Binder positions and target chemistry in a DUF4258 domain minibinder

The target is a DUF4258 domain-containing protein from Planctomycetota: MQLFQKLKTLVFEERYVIGQHASERLEERGMMEWQAVVGLANGVLLKERLDAQPNPIIEVSQILEDGTRVKAVWSYLGNSGFAKLVTVHYFDEE
The starting binder is an 83-residue minibinder: SLLREHERIINRLRELAEKSKSKFIKFFIAVIIEEAEKAPYGKADPVIVKYPGIPEEDKKEYDEAVELARELADVRKEIAALQ

A model of the two together, with the target as the first chain:
């Protein structure tokens, strides 16, 4: 829970980066990165993996503006203090 | 070799960061390099930044860094595919 709040705060403060894999997954469905970014605030935390490598991550259920549901993976870049959108998974692919 | 190409791209990123007068550009490149050096091939990408509000004076160096980060990510995917 603490990591989830930290990442939401970072993203609200515009202290985030988008990874290439996440960008590619969004482009596959014609989604803009800002749609995934704004969705974090109202997302539902699914899991925290504090021992993930290279950095701790959260998995969050988010709804994009067109109603598409995704599982977003966000990481905390501890040395820089930024959030990173690592990837998105569309629920119809699980 | 792909490993030599990986090292070449990292060195170009380091040179860009050292040359830059922008604290943001130095920070951004440091993030890209840290991720690439910490992550196993195929598990995490180097950072590709979409950062709103990039100052006009930083846009050229930002675009260069993003292009290098994309090239690095492509090389890392190729390395991972051989393992």
């Amino acid at each position: 829970m603490q990591l989830f709040q930290k990442l939401k705060t970072l993203v609200f403060e515009e202290r985030y980066v988008i990874g290439q894999h996440a960008s590619e997954r969004l482009e596959e469905r014609g989604m803009m990165e800002w749609q995934a970014v704004v969705g974090l605030a109202n997302g539902v935390l699914l899991k925290e993996r504090l021992d993930a490598q290279p950095n701790p991550i959260i998995e969050v259920s988010q709804i994009l503006e067109d109603g598409t549901r995704v599982k977003a993976v966000w990481s905390y870049l501890g040395n820089s203090g930024f959030a990173k959108l690592v990837t998105v998974h569309y629920f119809d692919e699980e | 070799s792909l490993l030599r190409e990986h090292e070449r791209i990292i060195n170009r990123l380091r040179e860009l960061a050292e040359k830059s007068k922008s604290k943001f550009i130095k920070f951004f490149i440091a993030v890209i390099i840290e991720e690439a050096e910490k992550a196993p091939y195929g598990k995490a990408d180097p950072v590709i930044v979409k950062y709103p509000g990039i100052p006009e004076e930083d846009k050229k160096e930002y675009d260069e860094a993003v292009e290098l980060a994309r090239e690095l990510a492509d090389v890392r995917k190729e390395i991972a595919a051989l393992q």
Everything said here about binding, structures and outcomes alike, comes from computational structure prediction and not from measurement.

Trial 1 makes two mutations, K38→R in helix 2 and V47→A in a loop. Predicted binding is unchanged relative to the parent sequence, meaning the best design so far, so the starting binder keeps that role. K38 hydrogen-bonds to the target's N55, and R38 keeps that bond while also resting against the target's P54. V47 lies against the target's V17 and K84; the smaller A47 still reaches V17 but not K84. One plausible reading is that little changes because arginine keeps lysine's positive charge and alanine is still nonpolar.

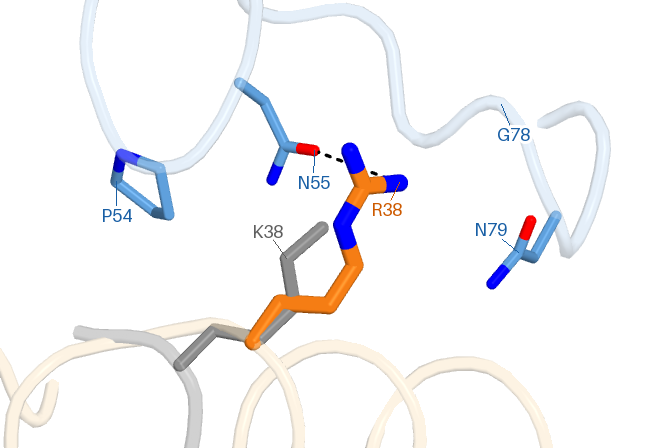
K38→R in close-up, with the old side chain in gray, the new one in orange and the target's P54, N55, G78 and N79 in blue. Only one of the repeated predictions is pictured each time, with dashes for its possible hydrogen bonds; some don't hold up in repeat predictions, and the text doesn't count them.

Trial 2 makes a single loop mutation, K50→I. The binder bearing it is predicted to perform like the parent sequence, which stays as it was. In the parent, K50 lies against the target's E33 without forming a salt bridge. The model doesn't place the I50 variant with confidence, so its contacts can't be read. Perhaps lysine has little to lose here because its charge isn't yet paired with E33.

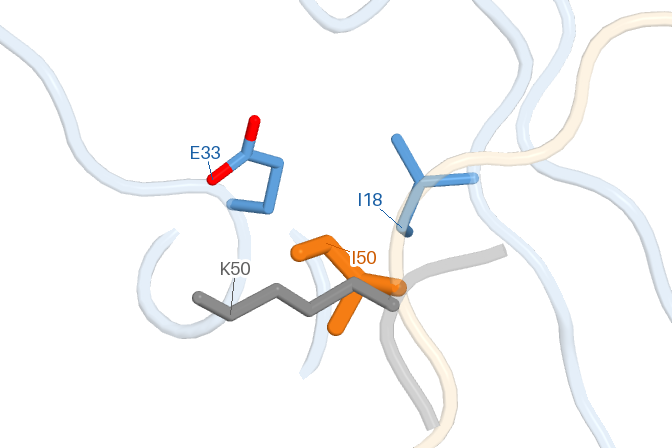
K50→I in close-up, with the target's I18 and E33.

Trial 3 combines three mutations: H6→A in helix 1, and I48→L and G53→N in the loop that follows helix 2. With all three in place, the binder plausibly binds the target far better, and it becomes the new parent sequence. Position 6 has no lasting target contact before or after. L48 keeps the backbone-to-backbone hydrogen bond with the target's I18, though the side-chain contact I48 had with the target's Q20 is gone. G53 touches nothing steadily, while N53 hydrogen-bonds to the target's E14. That new bond may help, since asparagine brings a polar side chain that glycine lacks, but the three mutations were never separated.

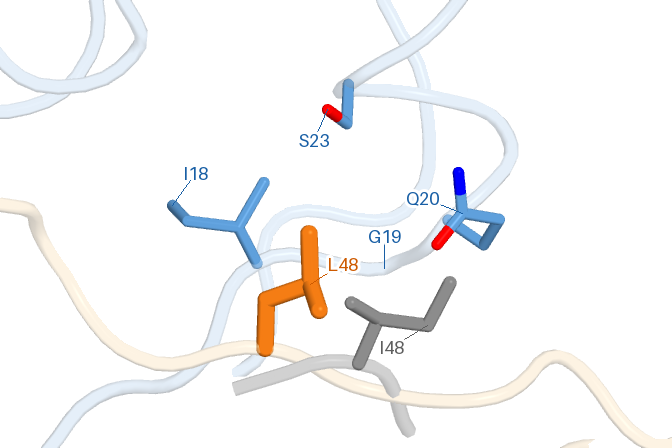
I48→L in close-up, with the target's I18, G19, Q20 and S23.

Trial 4 changes one loop residue, K43→D. It would seem that this mutation leaves predicted affinity for the target far lower, so the parent sequence is kept. K43 has no lasting contact with the target, and the D43 variant isn't placed with confidence. The contacts therefore don't explain the drop. All that can be said is that the mutation swaps a positive charge for a negative one.

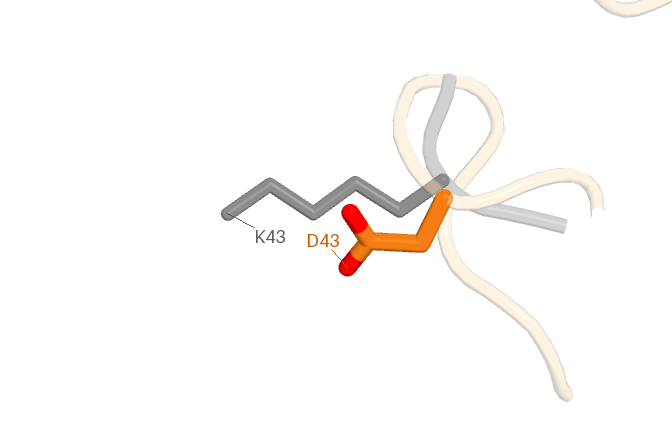
K43→D in close-up, with no target residue close enough to be drawn.

Trial 5 also changes one loop residue, P46→D. Predicted binding is far better than the parent sequence's, and the P46→D binder takes over as parent. P46 shares a backbone-to-backbone hydrogen bond with the target's Q20 and touches its side chain. D46 instead has a backbone hydrogen bond to the target's K84, and L48 picks up both the backbone pairing and the side-chain contact with Q20. In helix 2, V31 now meets the target's L77. A negative charge near the positively charged K84 may be part of the gain, though that is an inference, as the modelled bond comes from the binder's backbone.

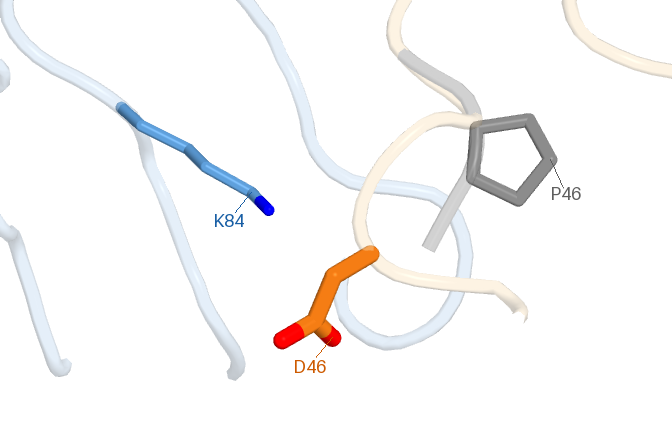
P46→D in close-up, the old binder laid onto the new pose, with the target's K84.

Trial 6 turns to helix 2 with F27→H. The binder bearing it is predicted to perform like the parent sequence, which doesn't change. F27 lies against the target's R15 and F82. H27 gives up R15 but stays on F82. Keeping the F82 contact may be enough to hold binding level, which would mean a large phenylalanine isn't essential here.

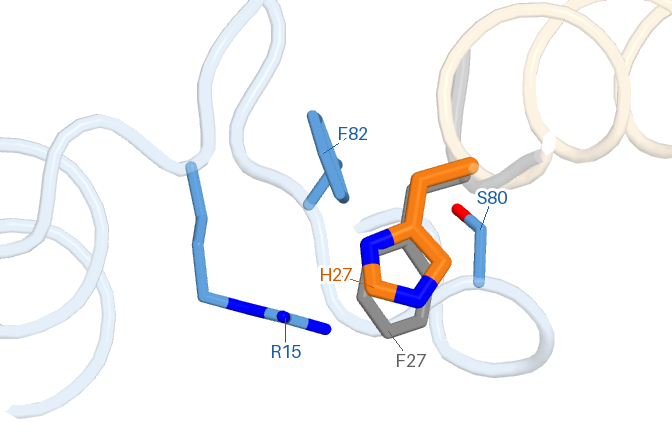
F27→H in close-up, with the target's R15, S80 and F82.

Trial 7 makes the loop mutation Y51→F, which removes a single hydroxyl group. With it in place, the binder plausibly binds the target the same, and the parent sequence stands. Y51 hydrogen-bonds to the target's E14 and lies against the target's Y16. F51 can't make that bond, but it still rests against both residues. The aromatic ring probably matters more at this position than the hydroxyl does.

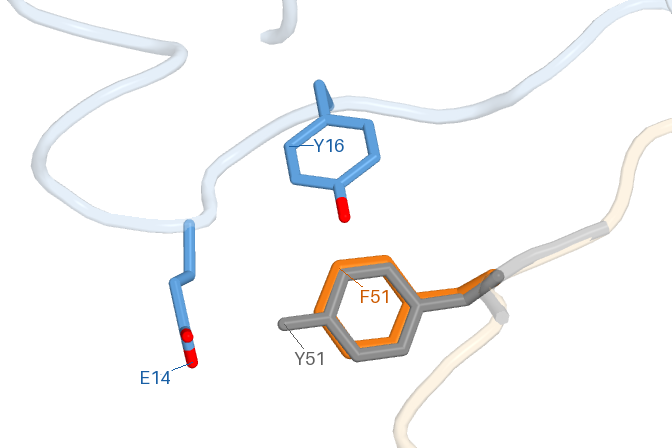
Y51→F in close-up, with the target's E14 and Y16.

Trial 8 brings together F28→Y in helix 2 with V49→E and K50→R in the loop. It would seem that the set leaves predicted affinity far lower, so it isn't carried forward. Y28 still touches the target's V17, as F28 did. E49 keeps V49's contacts with the target's V17 and K84 and adds a salt bridge with K84. In this parent K50 has a salt bridge with the target's E33 and a hydrogen bond to its S23; R50 keeps the first and loses the second. D46 also loses its backbone bond to K84. These modest losses don't account for so large a drop, and no one mutation can be blamed.

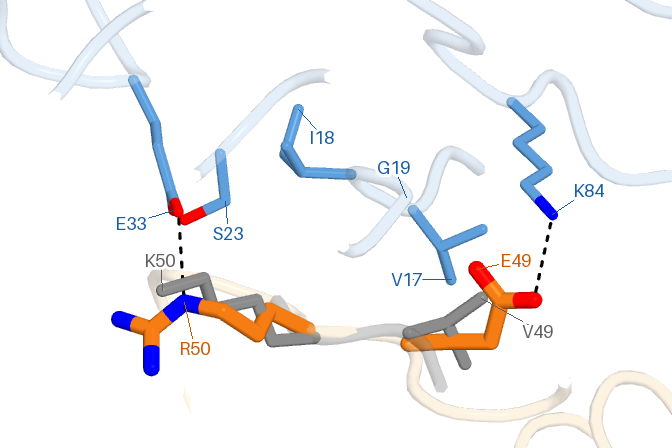
K50→R and V49→E in close-up, with the target's V17, I18, G19, S23, E33 and K84.

Trial 9 makes three loop mutations, L48→V, V49→A and P52→L. Predicted binding is far weaker than the parent sequence's, and the parent remains. V48 keeps both of L48's contacts with the target's Q20. A49 still meets the target's V17 but loses K84. P52 sits against the target's Y16, and L52 adds E33 and W34 to that. The smaller side chain at 49 may cost some contact, but the gains at 52 point the other way, so the size of the drop is unexplained.

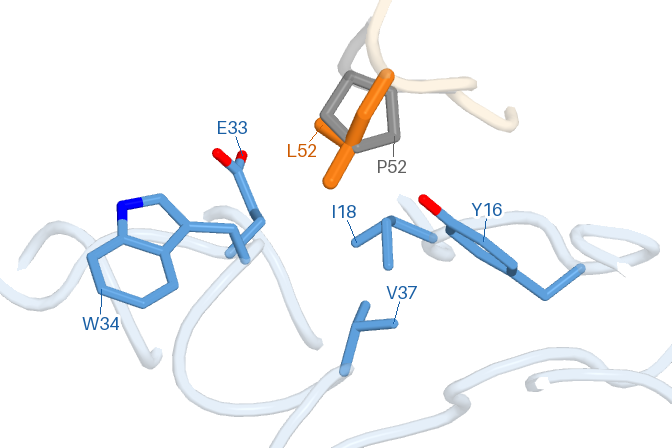
P52→L in close-up, with the target's Y16, I18, E33, W34 and V37.

Trial 10 changes three helix 2 residues, F27→G, F28→H and E34→R. The binder bearing them is predicted to underperform the parent sequence by a wide margin, and the parent stays. F27 and F28 supply contacts with the target's R15, F82 and V17. E34 touches the target's L77 and N79, and its side chain hydrogen-bonds to S80 and to the backbone of G78, N79 and S80. The variant has no confident placement, so none of its new contacts can be trusted. Swapping E34's negative charge for a positive one probably disrupts that hydrogen bonding, but the three effects can't be told apart.

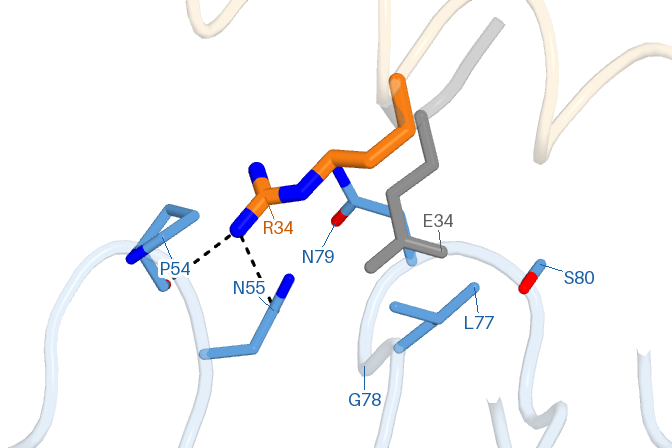
E34→R in close-up, with the target's P54, N55, L77, G78, N79 and S80.

Trial 11 combines E35→R and K38→R in helix 2 with D45→Q in the loop. With these in place, the binder plausibly binds the target far worse, and the parent sequence is retained. E35 forms a salt bridge with the target's K84, K38 hydrogen-bonds to the target's N55, and D45 only grazes the target's Q20. The model again gives no reliable position for the variant. R35 would bring a positive charge toward the positive K84, a likely source of repulsion, though the trial doesn't isolate it.

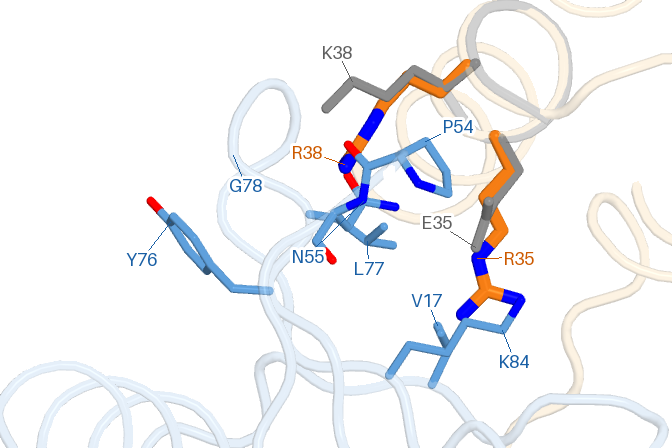
K38→R and E35→R in close-up, the variant laid onto the earlier design's pose, with the target's V17, P54, N55, Y76, L77, G78 and K84.

Trial 12 tests one helix 2 mutation, E34→I. It would seem that it leaves predicted affinity far lower, so the parent sequence is unchanged. Here E34 is altered alone, and its hydrogen bonds to the target's G78, N79 and S80 are what is at stake. The I34 variant isn't confidently placed, but isoleucine's side chain is nonpolar and can't form such bonds, which is the likeliest reason for the loss.

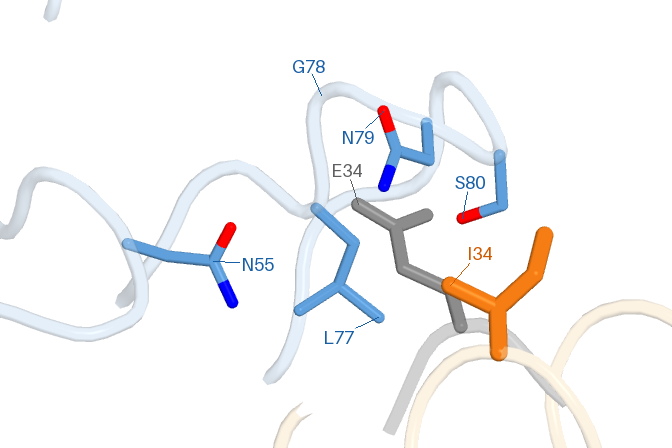
E34→I in close-up, with the target's N55, L77, G78, N79 and S80.

Trial 13 pairs F27→I in helix 2 with K50→E in the loop. Predicted binding is weaker than the parent sequence's, and the pair is dropped. I27 keeps the contact with the target's F82 and loses R15, just as H27 did. E50 keeps a backbone pairing with the target's I18 and a hydrogen bond to S23, but its negative charge now sits close to the target's E33, where K50 had a salt bridge. Repulsion between like charges is a reasonable suspect, though I27 may contribute.

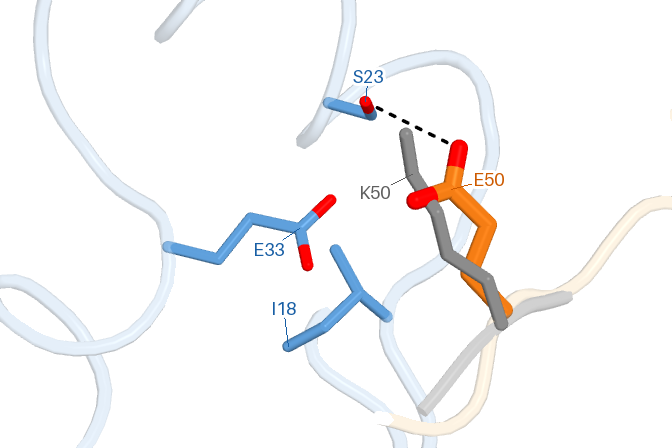
K50→E in close-up, with the target's I18, S23 and E33.

Trial 14 makes three mutations, E35→D in helix 2 and D45→A and Y51→H in the loop. The binder bearing them is predicted to fall far short of the parent sequence, which is kept. D35 retains the salt bridge with the target's K84, and A45 gives up only a marginal touch. H51 merely brushes the target's E14 and Y16, where Y51 had a hydrogen bond and firm ring contact. That weaker hold at 51 may contribute, but the mutations came together.

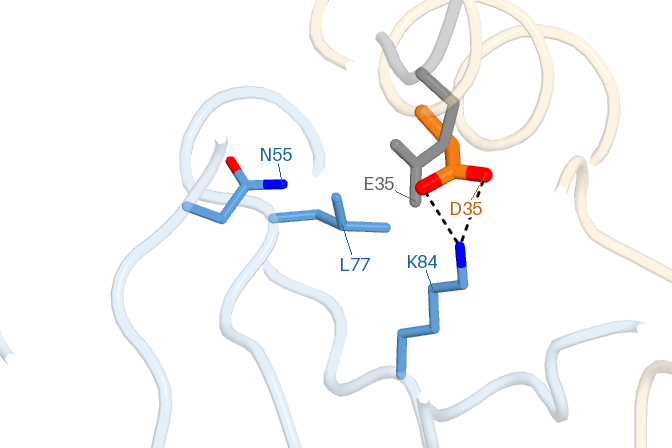
E35→D in close-up, with the target's N55, L77 and K84.

Trial 15 makes two loop mutations, L48→Y and Y51→R. With both in place, the binder plausibly binds the target far worse, and the parent sequence stays. Y48 keeps L48's contacts with the target's Q20. R51 forms a salt bridge with the target's E14, hydrogen-bonds to the backbone of E14 and Y16, and touches both residues. On paper that is more contact than before, so the contacts don't explain the result.

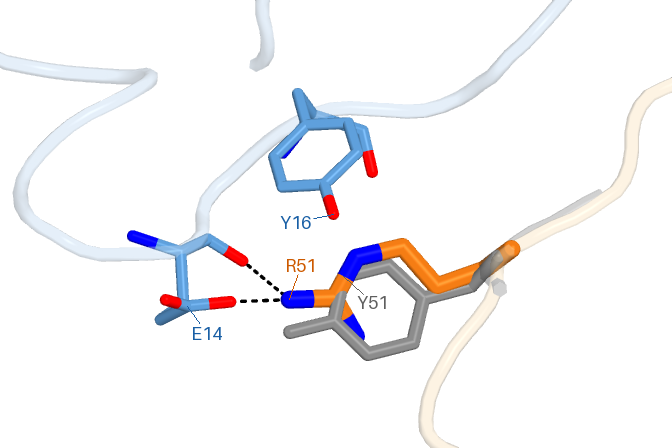
Y51→R in close-up, with the target's E14 and Y16.

Trial 16 pairs F27→P in helix 2 with V66→K in helix 3. It would seem that the pair leaves predicted affinity higher, and this binder becomes the parent sequence. P27 keeps the contact with the target's F82 and loses R15. Position 66 has no lasting target contact either way. Elsewhere, Y51 trades its contacts with the target's E14 and Y16 for V17 and F82, and P52 reaches the target's I18. The added nonpolar contact may help, but the trial doesn't show which mutation matters.

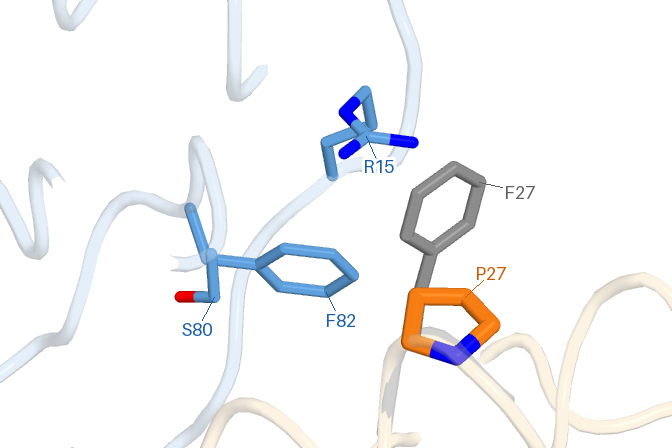
F27→P in close-up, with the target's R15, S80 and F82.

Trial 17 changes two neighbors in helix 2, E34→Q and E35→W. Predicted binding is far weaker than the parent sequence's, and the pair is not adopted. E34 carries the hydrogen bonds to the target's G78, N79 and S80, and E35 the salt bridge with K84. The variant can't be placed confidently. Both mutations remove a negative charge, and tryptophan can't form a salt bridge with K84, so lost charge pairing is a likely factor.

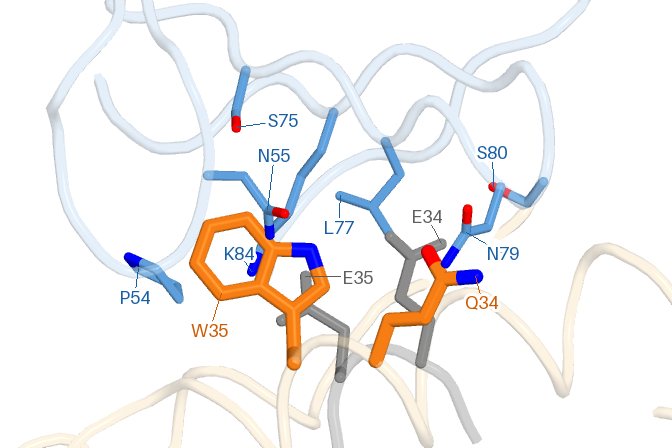
E34→Q and E35→W in close-up, with the target's P54, N55, S75, L77, N79, S80 and K84.

The best design is therefore the one from trial 16, carrying H6→A, F27→P, P46→D, I48→L, G53→N and V66→K. It is predicted to bind far better than the starting binder, through a confidently modelled interface.
Final binder: SLLREAERIINRLRELAEKSKSKFIKPFIAVIIEEAEKAPYGKADDVLVKYPNIPEEDKKEYDEAKELARELADVRKEIAALQ

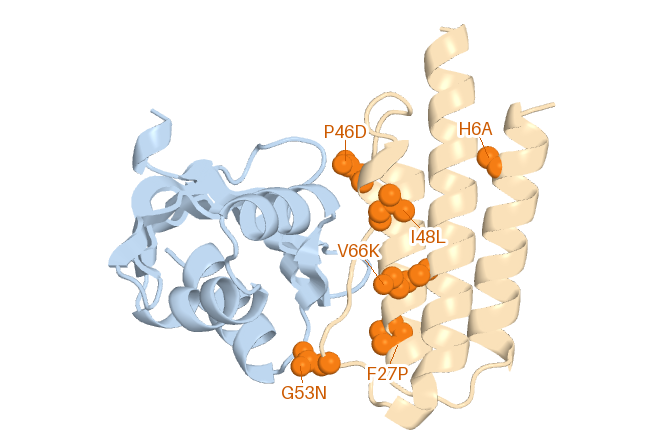
The whole final complex, with the target in pale blue, the binder in pale orange and the side chains that differ from the start as orange spheres.

The predictions favor a binder that meets this target with helix 2 and the loop after it. On the helix, position 34 wants glutamate, to hydrogen-bond around the target's G78 to S80; isoleucine alone is enough to spoil the prediction. Glutamate also looks best at 35, facing K84, though every change there came with others. At 38, a positive side chain near N55 suits, and arginine seems tolerable. Position 27 needs contact with F82 more than it needs a phenylalanine, as histidine holds level and proline appears in the best design.

In the loop, aspartate at 46 is the clearest single gain. Leucine at 48 and a nonpolar valine at 49 are the safer choices, although their alternatives were tested only in groups. Lysine at 50 can pair with E33, so a negative charge there is best avoided. Position 51 favors an aromatic ring, with or without the hydroxyl, and asparagine at 53 can bond to E14. Position 43 should not become aspartate, even though the contacts don't say why.